# Side-chain requirements of a minibinder against an ECF sigma factor

The binder covers a surface of helices and connecting loops on an RNA polymerase sigma-70 factor of the ECF subfamily from Acidimicrobiia. This surface combines aliphatic side chains and a tyrosine with several charged residues. The 63-residue minibinder lays its first helix across it, with further contacts from its second helix.

Target sequence: MARRLEEIYDDLAPAVTGYFRGRGSSDPEAACGDVFVSVAGALPSFRGNDAALRRWVFTIAHHRLVDELKSARREREVVTDTLPETDGSTGGDPIDGDLVAALGSLTDEQREVVVLRYVADLPIRDVARIVGKKTGAVKMLQARGLDELRTRLAEPDA

Starting binder sequence: DKKTDIFLLIGFIRILILVIEKIEELLAAGKGSDEEDKKNKRVIEKLKNLIISYSKIISDLLN

A model of the two together, with the target as the first chain:
């Protein structure tokens, strides 16, 4: 049991933390920790293969992110801006740049689908279950998100 | 924390590959003007350079 939890953590924690970083969480490591506290408590009763486990972990991660975003908006009143990235992970990563900025231009729903699909590497049916939408809606959000990324990444940046 | 950076960069590379594939579909459909096609080919080159840049960062992190 403890070895299985440790193996799951080693396999998935980098991906979960990366998900929170890509979504602009204020503290991706703490959010990942919260996810794995929940995983540890429920793992003894979990049944399913590795794909179902990955979906389940990212369901918890998605809910944790949604709660964080709701709390941040309530504290700062209604803020219509995309998440500012200057405070989040400013000291950590040389990968901030054109793609991170382009992801910031997506709607929250488009960004959720794109990040779950391609950073979390989940199939469309799993993303649909996580975000509570039909697969057709997820396909549409994905297509719109990728098209917006194409447009934004095509802009010249001198 | 290197593993987190590597996973995020791999995810970004996946996104860039899919955007390139989308542009390639547009080019293959043949509906763009010559000017649009030239712009789209330049965008593919920019995105490939981003993939190379992210791949170099992954390589450095693995060392």
């Amino acid at each position: 049991m403890a070895r299985r939890l440790e193996e799951i953590y080693d396999d998935l924690a980098p991906a979960v933390t990366g998900y929170f970083r890509g979504r602009g969480s204020s503290d991706p490591e703490a959010a990942c920790g919260d996810v794995f506290v929940s995983v540890a408590g429920a793992l003894p009763s979990f049944r399913g293969n590795d794909a179902a486990l990955r979906r389940w972990v990212f369901t918890i991660a998605h809910h944790r992110l949604v709660d964080e975003l709701k709390s941040a908006r309530r504290e700062r009143e209604v803020v219509t801006d995309t998440l500012p990235e200057t405070d989040g992970s400013t000291g950590g990563d040389p990968i901030d740049g054109d793609l991170v900025a382009a992801l910031g231009s997506l709607t929250d729903e488009q960004r959720e689908v794109v990040v779950l699909r391609y950073v979390a590497d989940l199939p469309i049916r799993d993303v649909a279950r996580i975000v509570g939408k039909k697969t057709g809606a997820v396909k549409m959000l994905q297509a719109r998100g990728l098209d917006e990324l194409r447009t934004r990444l095509a802009e010249p940046d001198a | 924390d290197k593993k987190t950076d590597i996973f995020l960069l791999i995810g970004f590379i996946r996104i860039l590959i899919l955007v390139i594939e989308k542009i390639e579909e547009l080019l293959a459909a043949g509906k763009g003007s010559d000017e649009e096609d030239k712009k789209n080919k330049r965008v593919i080159e920019k995105l490939k350079n981003l993939i190379i840049s992210y791949s170099k960062i992954i390589s450095d992190l693995l060392n």

All structures and outcomes described here are computed predictions, and none has been checked by experiment. Each round mutates the parent sequence, meaning the best design so far, and is judged against it.

## The first helix and its neighbouring contacts

Round 1 introduces G11I, which is predicted to weaken binding greatly. The binder's G11 only grazes target Y118 and V119, and with isoleucine there the complex cannot be modelled reliably. The helix probably passes too close to the target to accommodate a branched side chain. Glycine stays.

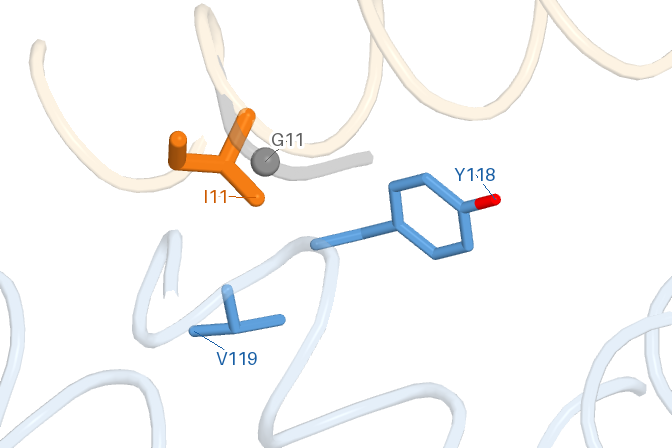
G11I beside target Y118 and V119, with the old side chain in gray, the new one in orange and target residues in blue. Each close-up shows one of several predicted models, with close polar atoms joined by dashes; the text counts only contacts that most of the models share.

In round 2, F7A leaves predicted affinity about the same. The phenylalanine rests against target P14 and A15, which alanine hardly reaches, while binder K22 gains contact with target D147. The ring appears dispensable, but the parent sequence is kept.

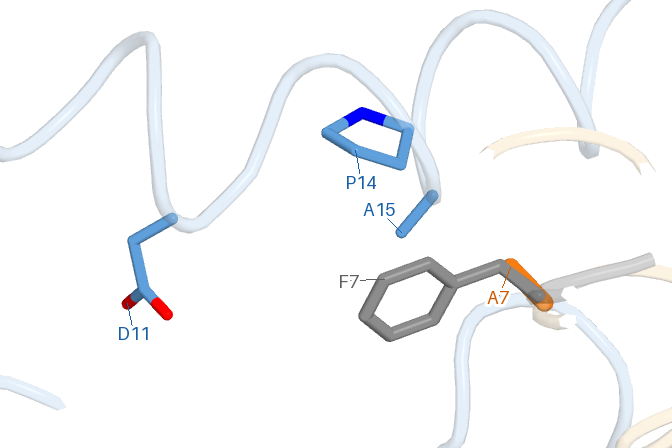
F7A with target D11, P14 and A15.

V19R, in round 3, gives a far poorer predicted binder and is dropped. Valine lies against target R150, whereas the arginine variant has no dependable placement. A long, positive side chain beside a target arginine plausibly causes both crowding and repulsion.

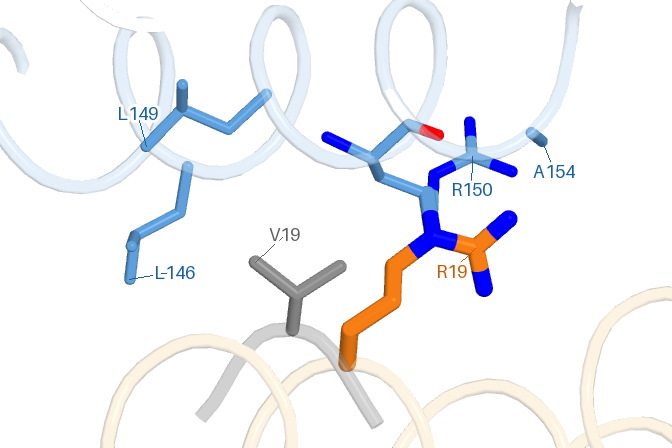
V19R near target L146, L149, R150 and A154.

With L8F in round 4, the modelled interaction gets weaker. Leucine sits among target G18, R21 and I95. The variant's position is too uncertain for contacts to explain the loss, and leucine is retained.

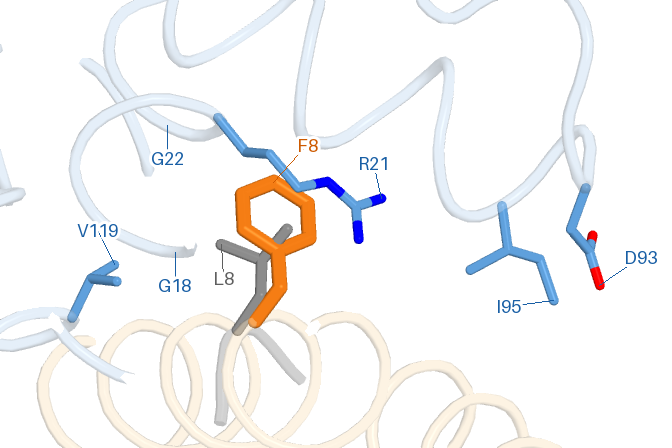
L8F among target residues including G18, R21, G22 and I95.

Round 5 tests D5Q, and predicted affinity is lower. The aspartate forms a salt bridge with target R21, although it also lies near the like-charged target D93. Neutral glutamine cannot form that bridge, which may contribute, but there is no trustworthy structure to show it. The mutation is discarded.

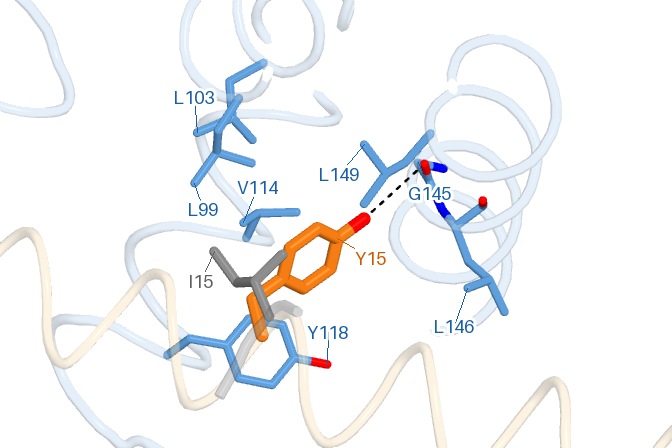
D5Q with target R21, G92, D93 and P94.

I15Y, in round 6, is predicted to weaken binding sharply. Isoleucine nestles against target V114 and Y118, and the tyrosine variant finds no well-defined binding arrangement. This hydrophobic site probably lacks room for a ring with a polar tip, so isoleucine stays.

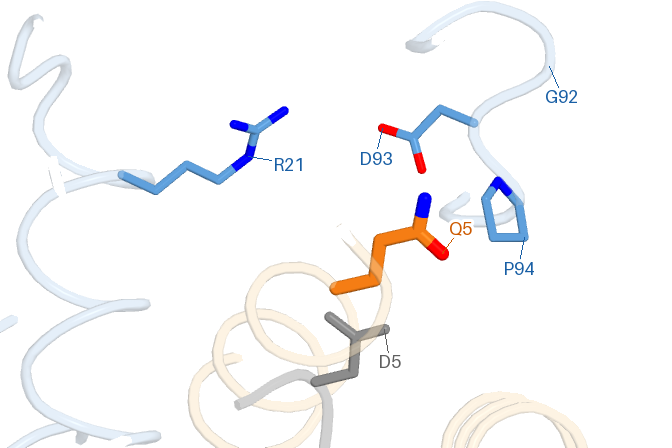
I15Y among target residues including L103, V114, Y118 and L146.

Round 7 combines K3M in the first helix with Y54F in the second, and the modelled interaction gets much weaker. In the parent sequence, K3 contacts target P14, and Y54 brushes target I95 and L99. The double mutant cannot be placed with confidence, and neither mutation can be blamed alone. Both are dropped.

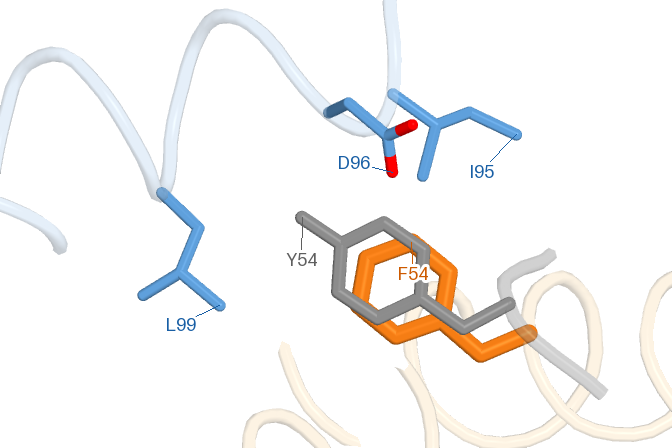
Y54F with target I95, D96 and L99.

In round 8, D5L makes no appreciable difference to predicted affinity and is not adopted. The salt bridge to target R21 gives way to hydrophobic contact with target I95. Binder L50 and Y54 also reach target D96, with Y54 hydrogen-bonding to its backbone. These gains may offset the lost bridge in a way that glutamine does not.

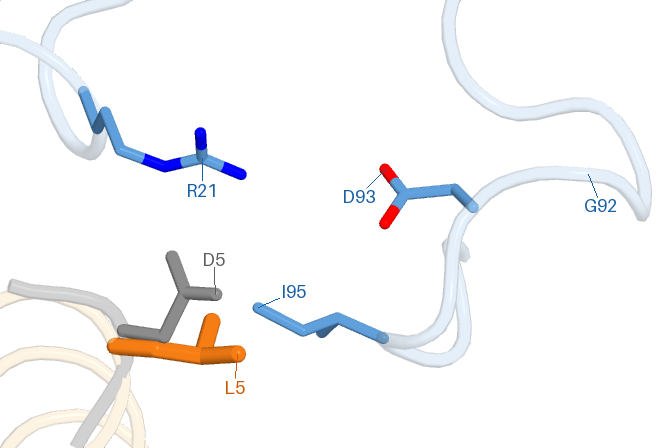
D5L with target R21, G92, D93 and I95.

## The target's C-terminal helix and the interface edges

Round 9 introduces L18A, and predicted affinity is much higher. Leucine and alanine at this first-helix position both contact target Y118 and L146, so the contacts alone do not explain the gain. One possibility is that a methyl group lets the helix settle more comfortably against them. L18A enters the parent sequence.

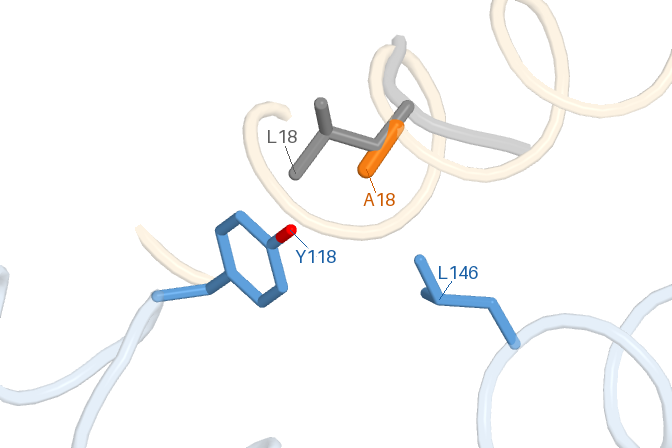
L18A with target Y118 and L146.

V43F, in round 10, yields a poorer predicted binder. Valine on the second helix touches target A154. Phenylalanine also reaches target R150 and L153, but binder V19 loses contact with target L149. The ring may gain its contacts by disturbing the first helix, and it is not kept.

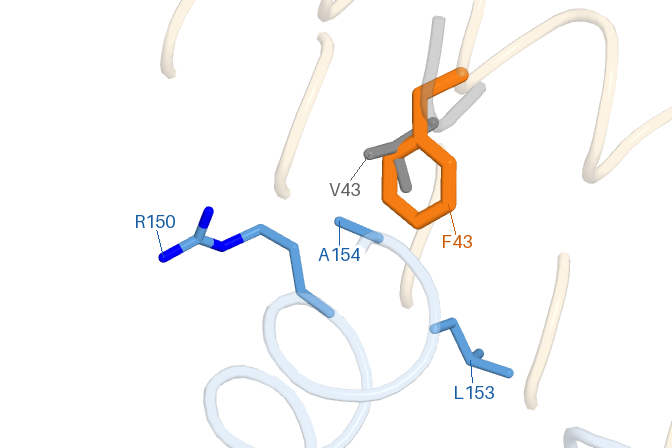
V43F with target R150, L153 and A154.

With F7D in round 11, the modelled interaction is about as strong as before. Aspartate keeps the contacts with target P14 and A15, loses target V119 and hydrogen-bonds to the A15 backbone. Binder I15 meanwhile gains target L103. Together with F7A, this suggests a tolerant position, and the parent sequence is unchanged.

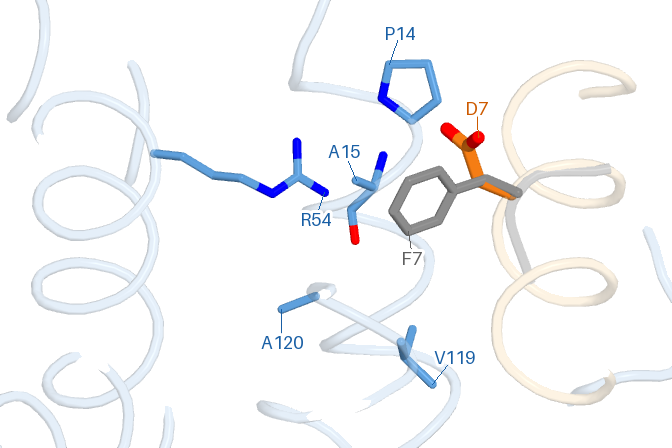
F7D with target P14, A15, R54, V119 and A120.

Round 12 tests V19T, and predicted affinity holds roughly level. Threonine keeps valine's contact with target R150 but not with target L149, and binder N40 gains a hydrogen bond to R150. Its valine-like shape probably explains why it is tolerated where arginine is not. Valine remains.

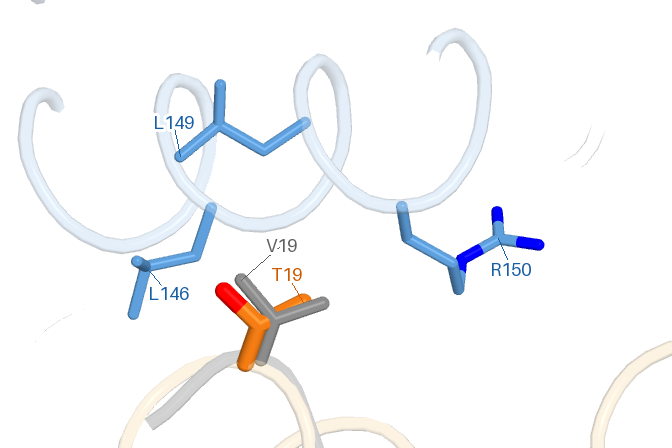
V19T with target L146, L149 and R150.

Round 13 pairs L9F with I23W, both in the first helix, and is predicted to weaken binding severely. Binder position 9 exchanges packing against target I95 for a glancing contact with target D96, and binder F12 also loses I95. Tryptophan keeps isoleucine's contact with target R150 and adds target A154. Poorer packing around I95 may matter, but the two mutations are not separated, and neither is kept.

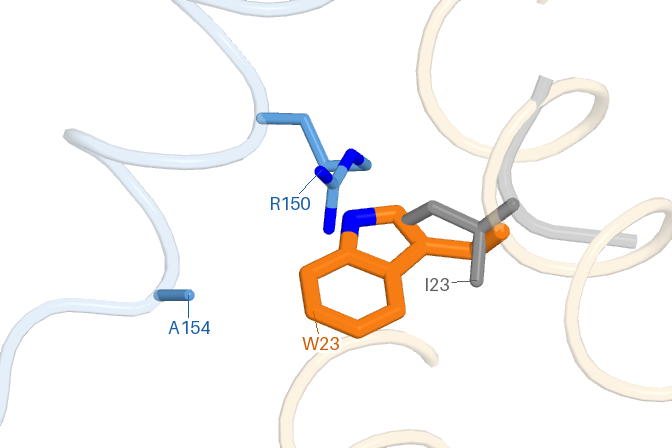
I23W with target R150 and A154.

K22Y, in round 14, is predicted to strengthen binding. The first-helix lysine only skims target A143 and D147, whereas tyrosine lies against target L146 and D147 and hydrogen-bonds to the latter. Binder N40 also gains a hydrogen bond to target R150. A ring bearing a hydroxyl seems well matched to this partly hydrophobic, partly acidic patch. K22Y joins L18A in the parent sequence.

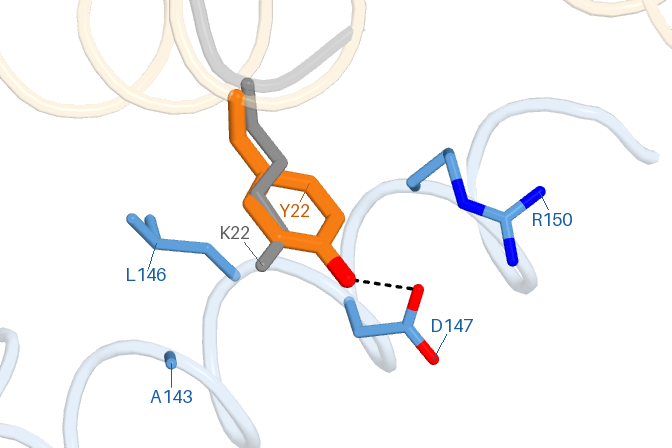
K22Y with target A143, L146, D147 and R150.

In round 15, I23E lowers predicted affinity. Glutamate maintains the contact with target R150 and adds a salt bridge to it. However, binder Y22 exchanges target L146 for R150, binder L26 loses R150, and binder F12 loses target I95. The ion pair apparently fails to repay the disturbed packing, so isoleucine stays.

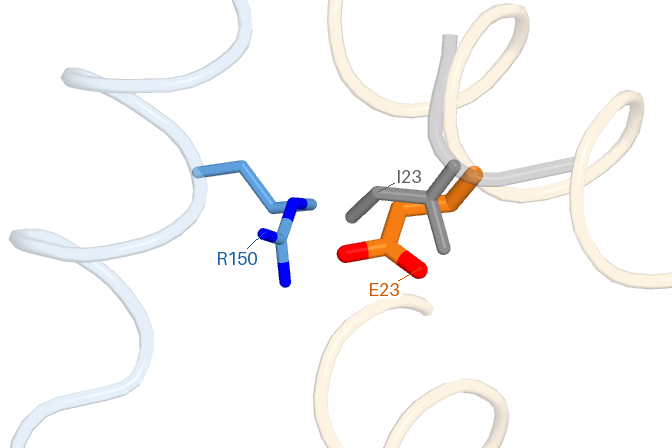
I23E with target R150.

## The surface around target I95

Round 16 combines L8Y and F12L in the first helix, giving a better predicted binder. Tyrosine keeps leucine's contacts with target G18, R21 and I95 and extends to target G22. At binder position 12, phenylalanine touches target I95, L99, V100 and L103, while leucine retains only L99. The target glycines may offer a flat surface for a ring, yet L8F is unfavourable in an earlier parent sequence, so a ring alone seems insufficient. The hydroxyl, the smaller neighbour or the intervening mutations could account for the difference. Neither mutation can be credited alone, and both are carried forward.

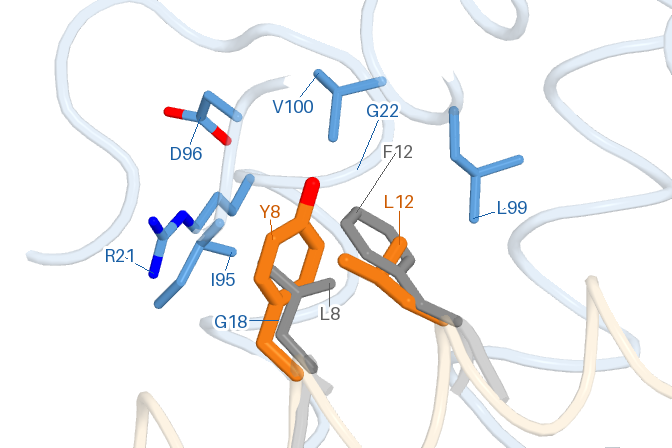
L8Y and F12L with target G18, R21, G22, I95, D96, L99 and V100.

## The interface as a whole

The best design carries L8Y, F12L, L18A and K22Y. Its interface is modelled with confidence, and its predicted affinity is far higher than that of the starting sequence.

Final binder sequence: DKKTDIFYLIGLIRILIAVIEYIEELLAAGKGSDEEDKKNKRVIEKLKNLIISYSKIISDLLN

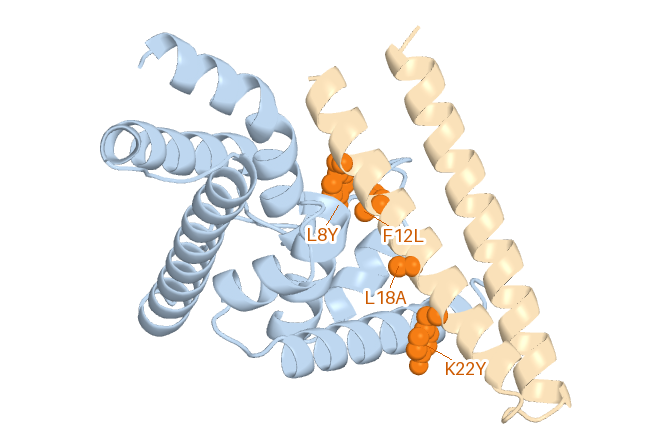
The final complex, with the target in pale blue, the binder in pale orange and side chains that differ from the start as orange spheres.

The predictions favour a first helix with small residues facing target Y118: glycine at binder position 11 and alanine at 18. Beside them, they favour isoleucine at 15 and a compact valine or threonine at 19. Tyrosine at 22 suits target L146 and D147, while tyrosine at 8 is supported only together with leucine at 12. Binder position 7 is permissive, and position 5 accepts aspartate or leucine better than glutamine.

Other modelled contacts come from positions that are never varied, so their importance is untested. Binder R14 forms a salt bridge with target D121 and a hydrogen bond to the backbone of target Y118. Binder L16 meets target L99, and binder K46 pairs with target D98 and D157.

The predictions disfavour added bulk at binder positions 11, 15 and 43, arginine at 19 and glutamate at 23, as well as the pairs K3M with Y54F and L9F with I23W. Overall, they favour a close fit along the first helix over extra contacts or salt bridges that come at the expense of neighbouring packing.